The target is an ArnR1-like winged helix-turn-helix domain-containing protein from Methanosarcinaceae.

Target sequence: MEELIGFVTGNNNRKKLLSVLGSKKEMDADRIAKTMHVFRPSVDKIIEEMMEKELLERQGDNYRLTELGITVERTIQNI

Starting binder, a nanobody numbered sequentially along its chain: QVQLVESGGGLVQAGGSLRLSCAASGSVSNIINMGWYRQAPGKQRELVAAILRSGRTVYADSVKGRFTISRDNAKNTVYLQMNSLKPGDTAVYYCNLLRRADGDVLEYWGQGTQVTVSS

Predicted complex (target, then binder):
């Protein structure tokens, strides 16, 4: 668990992505980039990294937090 | 809407074992995870263990190999088997449940159960 928390908290944009999707069911990458105020290529990289850690999954053109992603997001809020 | 009832806490000597239980009742649909946090006096609250709907488990590094979380889906109950207990495990242990309702993540807490590990 601490490794995943450190991975997320070690990058401000990873924290932002987790927070943005934590309050919503799913969003496409363009909406994520707009909401985070981050350029699309940077968002695409963060999405790839989060999917490799199994914190994020793709549903059609949308992305959402996995059960693990939600768990990490809420753990960060609760500690 | 959801009530969490913890049991199984108490006083135990170092090296001993305890088993915590947490039963969920009420509106228990769409559970994301159930798990345990702990907080000792003057310390920050920490996640101890969680079991996801998928059956995947996560642990704090400090309890890996000593604690095991498990679930009885028919009873909406989770268990925390705590082995090789240390004085540093002394804390109030809180059951926690996350569920999804209408796109929102809802969070519920038990009242807590005291675990005291004497040396």
């Amino acid at each position: 668990m601490e490794e995943l928390i450190g991975f997320v908290t070690g990058n401000n944009n990873r924290k932002k992505l987790l927070s943005v999707l934590g309050s919503k069911k799913e969003m496409d990458a363009d909406r994520i980039a707009k909401t985070m105020h981050v350029f699309r290529p940077s968002v695409d990289k963060i999405i790839e990294e989060m999917m490799e850690k199994e914190l994020l999954e793709r549903q059609g053109d949308n992305y959402r937090l996995t059960e693990l992603g939600i768990t990490v997001e809420r753990t960060i809020q609760n500690i | 809407q959801v009530q969490l009832v913890e049991s199984g806490g108490g006083l135990v000597q170092a090296g001993g074992s305890l088993r915590l239980s947490c039963a969920a009742s009420g509106s228990v649909s769409n559970i994301i995870n159930m798990g345990w946090y702990r907080q000792a006096p003057g310390k920050q609250r920490e996640l101890v263990a969680a079991i996801l709907r998928s059956g995947r488990t996560v642990y704090a590094d400090s309890v890996k190999g000593r604690f095991t979380i498990s679930r009885d889906n028919a009873k909406n109950t989770v268990y925390l088997q705590m082995n090789s207990l240390k004085p540093g495990d002394t804390a109030v242990y809180y059951c926690n449940l996350l569920r999804r309702a209408d796109g929102d993540v809802l969070e519920y807490w038990g009242q807590g159960t005291q675990v005291t590990v004497s040396s």

Nothing here is measured: all structures and all effects on binding are computed predictions.

## Variant 1: A50P and R53E

Problem: In the binder's CDR2, Ala50 grazes target Thr71, and the backbone of Arg53 hydrogen-bonds to target Glu67. Should I expect A50P with R53E to boost binding over the starting design, our first reference?

Solution: No, expect a decline. Pro50 packs against Thr71, but Glu53 has no stable contact, and binder Arg45 stops packing against target Asn78. Proline may strain the backbone, or Glu67 may repel the new acid; the pair does not separate these explanations.

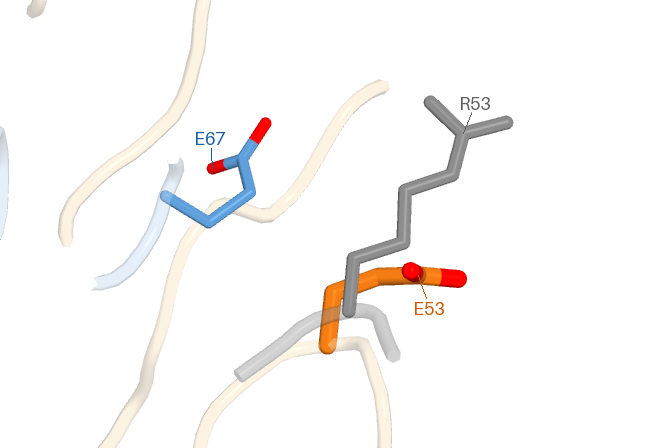
R53E beside target Glu67, with the old side chain gray, the new one orange and target residues blue. These views use one predicted model apiece and draw its polar contacts as dashes; the description keeps to bonds found in a majority of the models.

## Variant 2: Y59H and N96Y

Problem: Binder Tyr59 in CDR2 brushes target Met1 and Glu2, while Asn96 in CDR3 brushes target Asn78. Would the Y59H, N96Y variant outcompete the reference?

Solution: No, it is predicted to lose by a wide margin. No reliable bound arrangement emerges. Such faint original contacts do not explain the loss, and either substitution could be responsible.

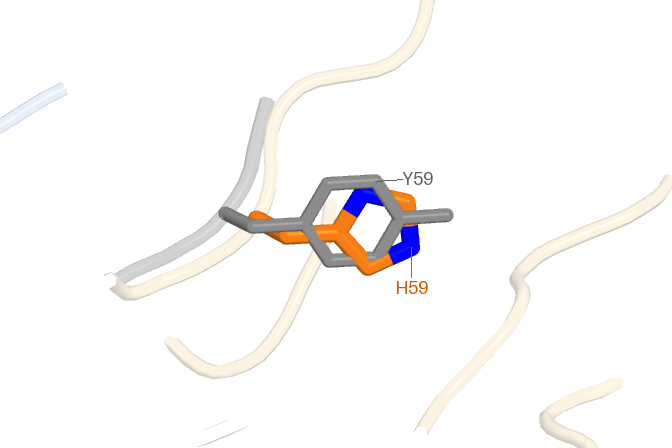
Y59H, with no target residue near enough to draw.

## Variant 3: V58T and Y59W

Problem: In CDR2, binder Val58 packs against target Met1, and Tyr59 lies at the fringe of Met1 and Glu2. Would the binder bind better or worse after V58T and Y59W?

Solution: Much worse, according to the prediction. Both new residues keep the old contacts, so these offer no explanation. Threonine's hydroxyl may suit a greasy patch poorly, or tryptophan may be too bulky.

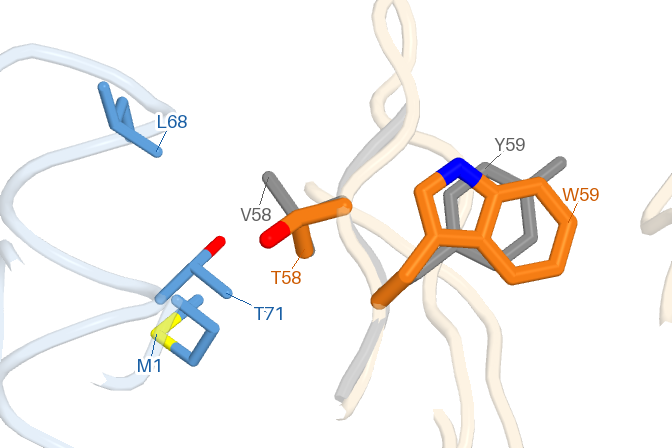
V58T and Y59W with target Met1, Leu68 and Thr71.

## Variant 4: I32K and N96L

Problem: Binder Ile32 in CDR1 packs against target Glu67 and Ile70, and Asn96 in CDR3 only skims target Asn78. Suppose I32K and N96L were present. Would this become a poorer binder?

Solution: Yes, a far poorer one is predicted, with no dependable placement on the target. Lysine could in principle pair with Glu67, but it probably replaces isoleucine's compact hydrophobic surface badly. Leu96 may also contribute.

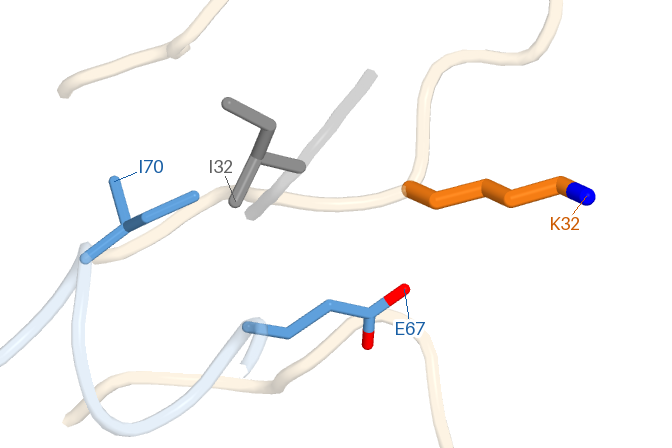
I32K laid onto the reference pose, with target Glu67 and Ile70.

## Variant 5: L52N and S54N

Problem: In CDR2, binder Leu52 rests on target Glu67 and Leu68, and the Ser54 backbone hydrogen-bonds to Glu67. Which tag fits the L52N, S54N variant: better, worse or tie?

Solution: Worse, and by a lot, in the prediction. The binding position becomes uncertain. A polar amide at 52 plausibly makes a poor partner for Leu68, although the effect of Asn54 cannot be separated out.

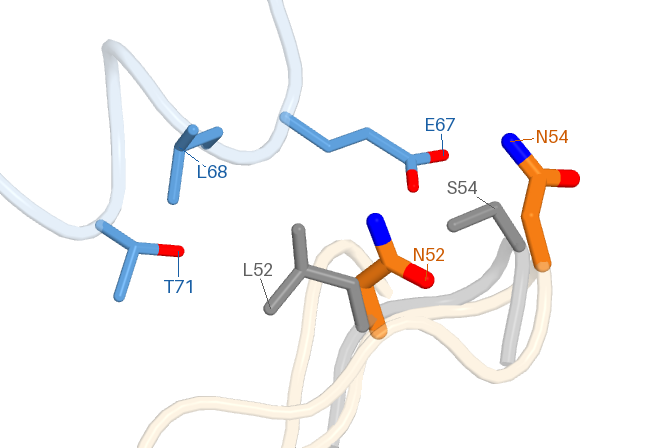
L52N and S54N laid onto the reference pose, with target Glu67, Leu68 and Thr71.

## Variant 6: I32R

Problem: Binder Ile32 lies against Glu67 and Ile70 on a target helix. Does I32R alone impair predicted binding?

Solution: Yes, severely, and no convincing complex is modelled. This time position 32 is isolated. The likely lesson is that a nearby acid does not make a positive charge welcome where the side chain must also pack against Ile70.

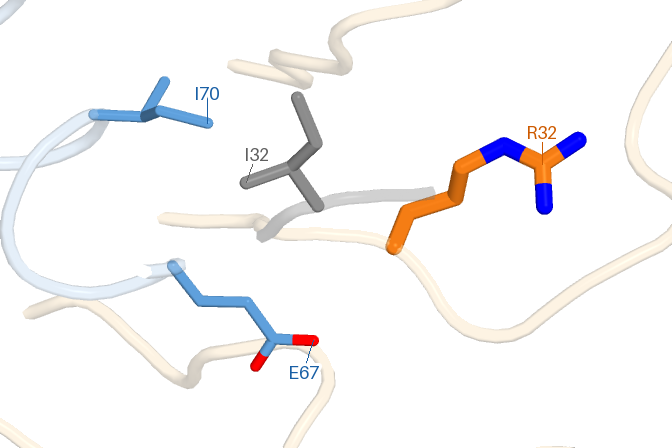
I32R laid onto the reference pose, with target Glu67 and Ile70.

## Variant 7: L52V

Problem: Binder Leu52 in CDR2 packs against target Glu67 and Leu68. Should I expect L52V to boost binding?

Solution: No, expect a steep decline. The binder finds no trustworthy pose. Valine is still hydrophobic, but it is shorter and branches nearer the backbone, which may fit poorly among this reference's surrounding residues.

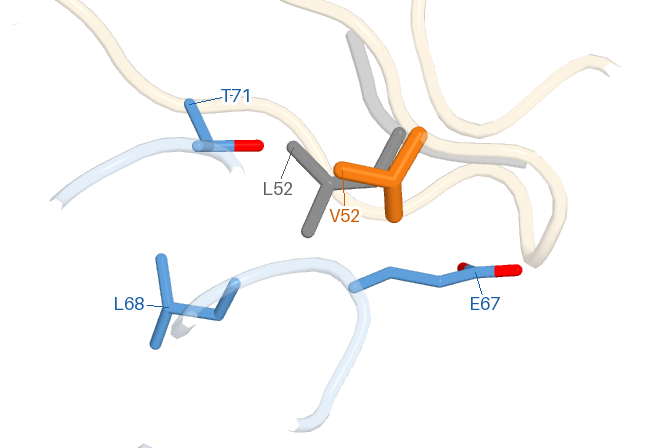
L52V with target Glu67, Leu68 and Thr71.

## Variant 8: R53G

Problem: Binder Arg53 hydrogen-bonds to target Glu67 through its backbone. Would the R53G variant outcompete the reference?

Solution: Yes, the prediction is that it would. Gly53 only grazes Glu67, but neighboring Leu52 gains packing against target Thr71. Glycine's flexibility may let CDR2 settle against the helix, and the lost hydrogen bond appears dispensable. R53G is carried forward in the new reference.

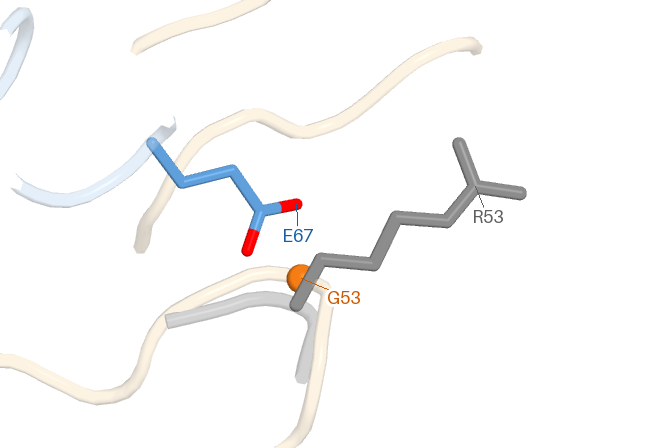
R53G beside target Glu67.

## Variant 9: N33S and V58L

Problem: Binder Asn33 in CDR1 hydrogen-bonds to target Thr71, and Val58 in CDR2 rests on target Met1. Would the binder bind better or worse after N33S and V58L?

Solution: Better, by prediction. Ser33 makes only slight contact with Thr71, while Leu58 keeps Met1 and also reaches target Leu68. Added hydrophobic packing is a plausible reason, but the smaller serine could help too. Both substitutions join R53G in the reference.

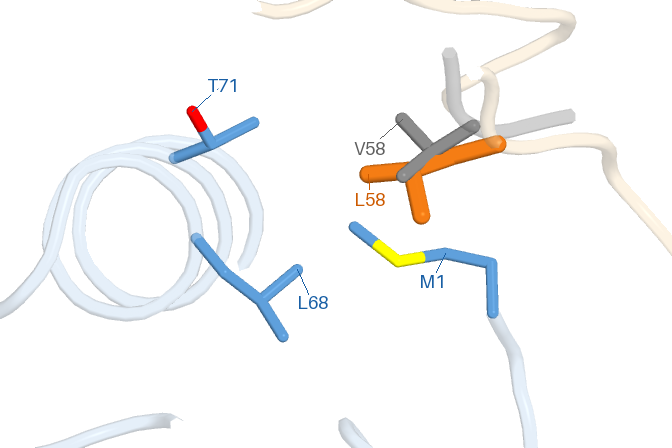
V58L with target Met1, Leu68 and Thr71.

## Variant 10: R56K

Problem: Binder Arg56 in CDR2 forms a salt bridge with target Glu54. Suppose R56K were present. Would this become a poorer binder?

Solution: No, it is predicted to be about as good as before. Lys56 merely brushes Glu54 and Leu68, so the salt bridge seems to contribute little, as is common where water competes for charges. The reference keeps Arg56.

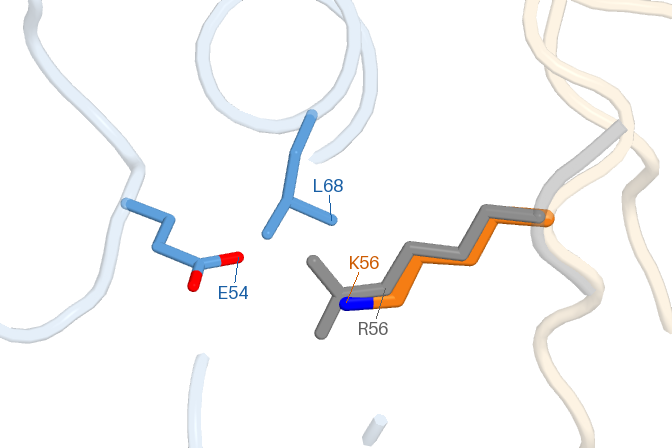
R56K with target Glu54 and Leu68.

## Variant 11: I32A and S33H

Problem: In CDR1, binder Ile32 packs against target Glu67 and Ile70, and Ser33 lightly touches target Thr71. How would you tag the I32A, S33H variant: better, worse or tie?

Solution: Worse, with a large predicted loss. New hydrogen bonds link His33 to Thr71, the binder's Gly53 backbone to Glu67, and binder Arg100 to the backbone of target Leu65. However, Ala32 hardly reaches its partners, and binder Leu52 loses Thr71. The lost packing probably outweighs the added bonds, though neither substitution is tested alone.

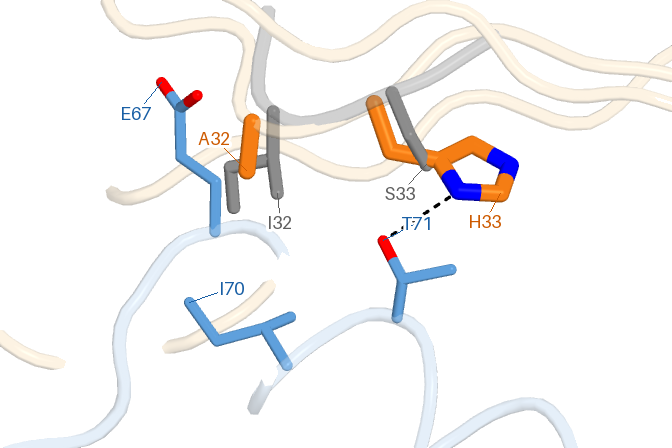
I32A and S33H with target Glu67, Ile70 and Thr71.

## Variant 12: G103Y

Problem: Binder Gly103 in CDR3 skims target Ser23 and Lys24. Does G103Y impair binding?

Solution: No, predicted binding is left intact, without improving. Tyr103 packs against target Lys25. This edge of the interface apparently has room for a ring but offers little reward for it. The reference stays as it is.

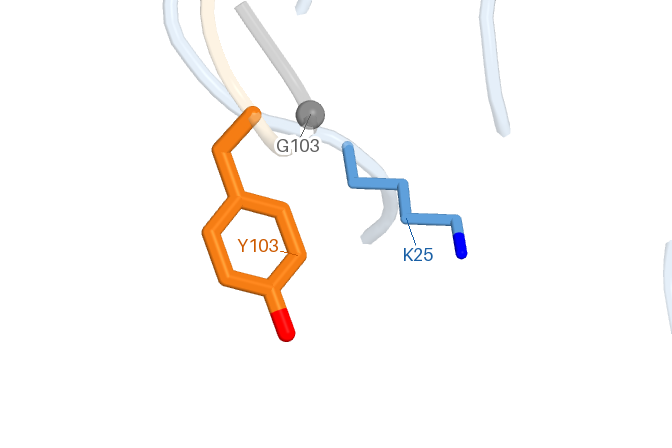
G103Y beside target Lys25.

## Variant 13: R56P

Problem: Binder Arg56 pairs with the negative charge of target Glu54. Should I expect R56P to boost binding?

Solution: No, expect essentially no change. Pro56 makes no lasting contact with the target. Together with the lysine variant, this suggests that neither the salt bridge nor a positive charge is needed here. Arg56 remains in the reference.

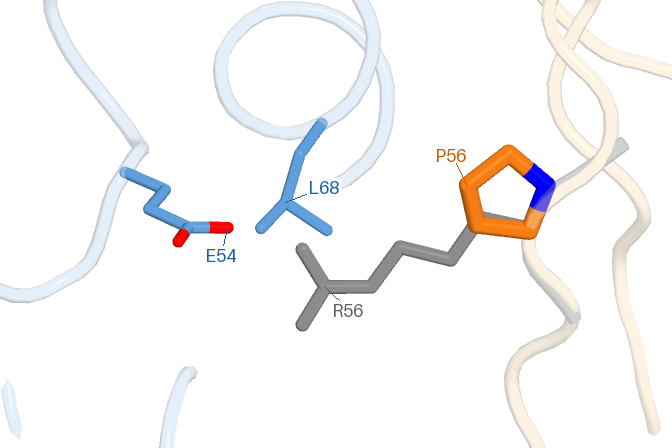
R56P with target Glu54 and Leu68.

## Variant 14: I32E

Problem: Binder Ile32 covers parts of target Glu67 and Ile70. Would the I32E variant outcompete the reference?

Solution: No, it is predicted to lose. Glu32 still packs against Ile70 but brings its negative charge close to Glu67. Repulsion may contribute, yet arginine also fares badly here, so the shared problem is probably the loss of isoleucine's hydrophobic fit.

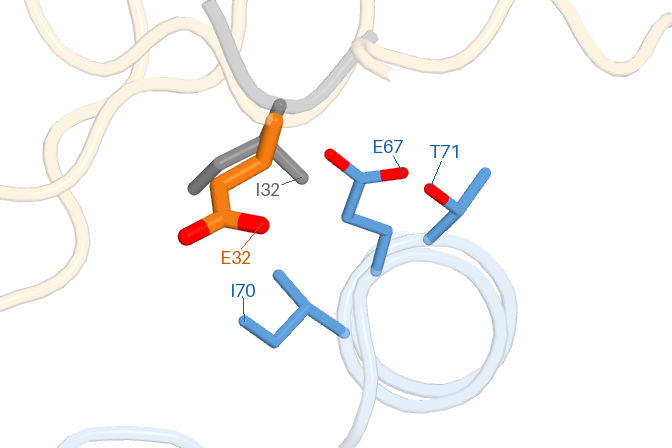
I32E with target Glu67, Ile70 and Thr71.

## Variant 15: S54D

Problem: The backbone of binder Ser54 in CDR2 hydrogen-bonds to target Glu67. Would the binder bind better or worse after S54D?

Solution: Neither; predicted binding is similar. Asp54 keeps the backbone bond and Gly53 adds another to Glu67, while the new negative charge sits close to that same acid. The extra bond and the repulsion may offset each other. Ser54 stays in the reference.

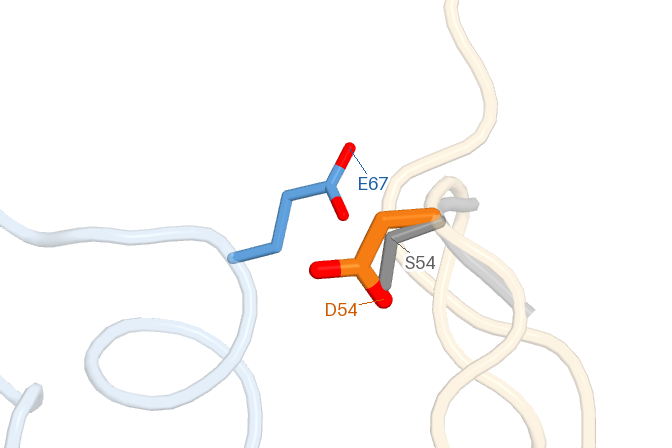
S54D beside target Glu67.

## Variant 16: Y59F

Problem: Binder Tyr59 in CDR2 has only glancing contact with target Met1 and Glu2. Suppose Y59F were present. Would this become a poorer binder?

Solution: No, it is expected to be about as good. Phe59 touches the same residues just as lightly, so the hydroxyl seems unimportant. The reference is unchanged.

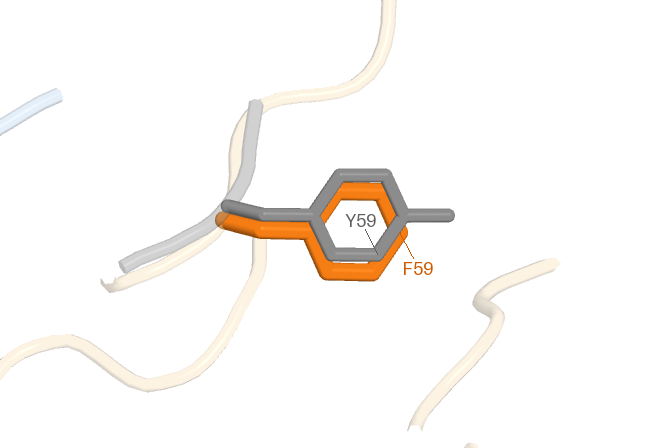
Y59F, with no target residue within drawing range.

## Variant 17: L52V

Problem: In the current reference, binder Leu52 packs against target Glu67, Leu68 and Thr71. Which tag fits L52V here: better, worse or tie?

Solution: Better, the prediction says. Val52 keeps all three partners, binder Ser33 now hydrogen-bonds to and packs against Thr71, and binder Tyr37 gains packing against target Ile79. Meanwhile, binder Leu47 and Leu58 release Met1, and Ser54 loses its backbone bond to Glu67.

The same substitution is strongly unfavorable in the starting design. With Ser33, Gly53 and Leu58 present, the shorter side chain may let the binder shift into a better fit, though which of them permits this is unknown. L52V is carried forward.

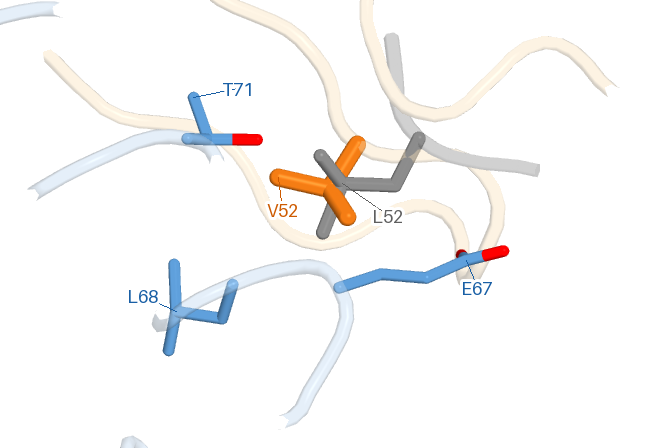
L52V with target Glu67, Leu68 and Thr71.

## The best design and what the target favors

The best design carries N33S, L52V, R53G and V58L. Its predicted binding is far better than that of the starting design, and its interface is modelled with confidence.

Final sequence: QVQLVESGGGLVQAGGSLRLSCAASGSVSNIISMGWYRQAPGKQRELVAAIVGSGRTLYADSVKGRFTISRDNAKNTVYLQMNSLKPGDTAVYYCNLLRRADGDVLEYWGQGTQVTVSS

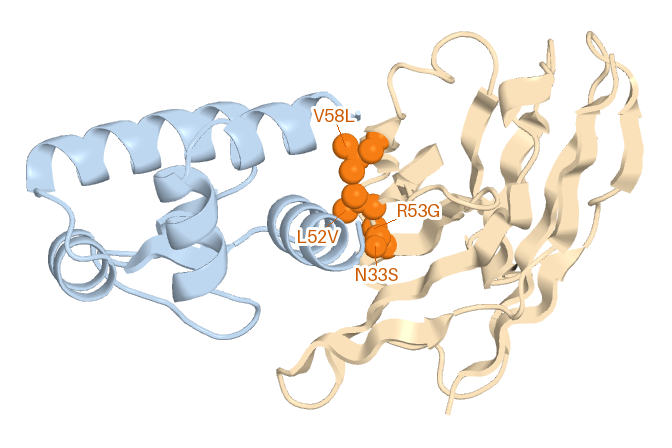
The whole final complex, with the target pale blue, the binder pale orange and side chains that differ from the start as orange spheres.

The predictions favor close, mostly hydrophobic packing along the target helix bearing Glu67, Leu68, Ile70 and Thr71. Binder position 32 does best with isoleucine against Glu67 and Ile70. Position 52 suits an aliphatic side chain whose best size depends on its neighbors, with valine preferred in the final setting. Glycine is favored at 53. A small polar serine at 33 and a leucine at 58 that reaches Leu68 are favored as a pair.

Farther along the target, the binder's framework residues Tyr37, Arg45, Leu47 and Trp109 engage the patch around Thr75, Asn78 and Ile79. In CDR3, Leu98 and Val105 supply packing, while Asp104 and Glu107 form salt bridges with target Lys24 and Arg74. These binder positions are never varied, so their preferences are untested.

Binder positions 54, 56 and 103 tolerate the single substitutions tried, as does 59 with phenylalanine, without predicted gain. The predictions argue against charge at 32, even one complementary to Glu67, and suggest caution about trading packing for hydrogen bonds or putting polar side chains at 52 and 58, though those changes are seen only in pairs. A substitution that loses in one background can be worth retesting once its neighbors change.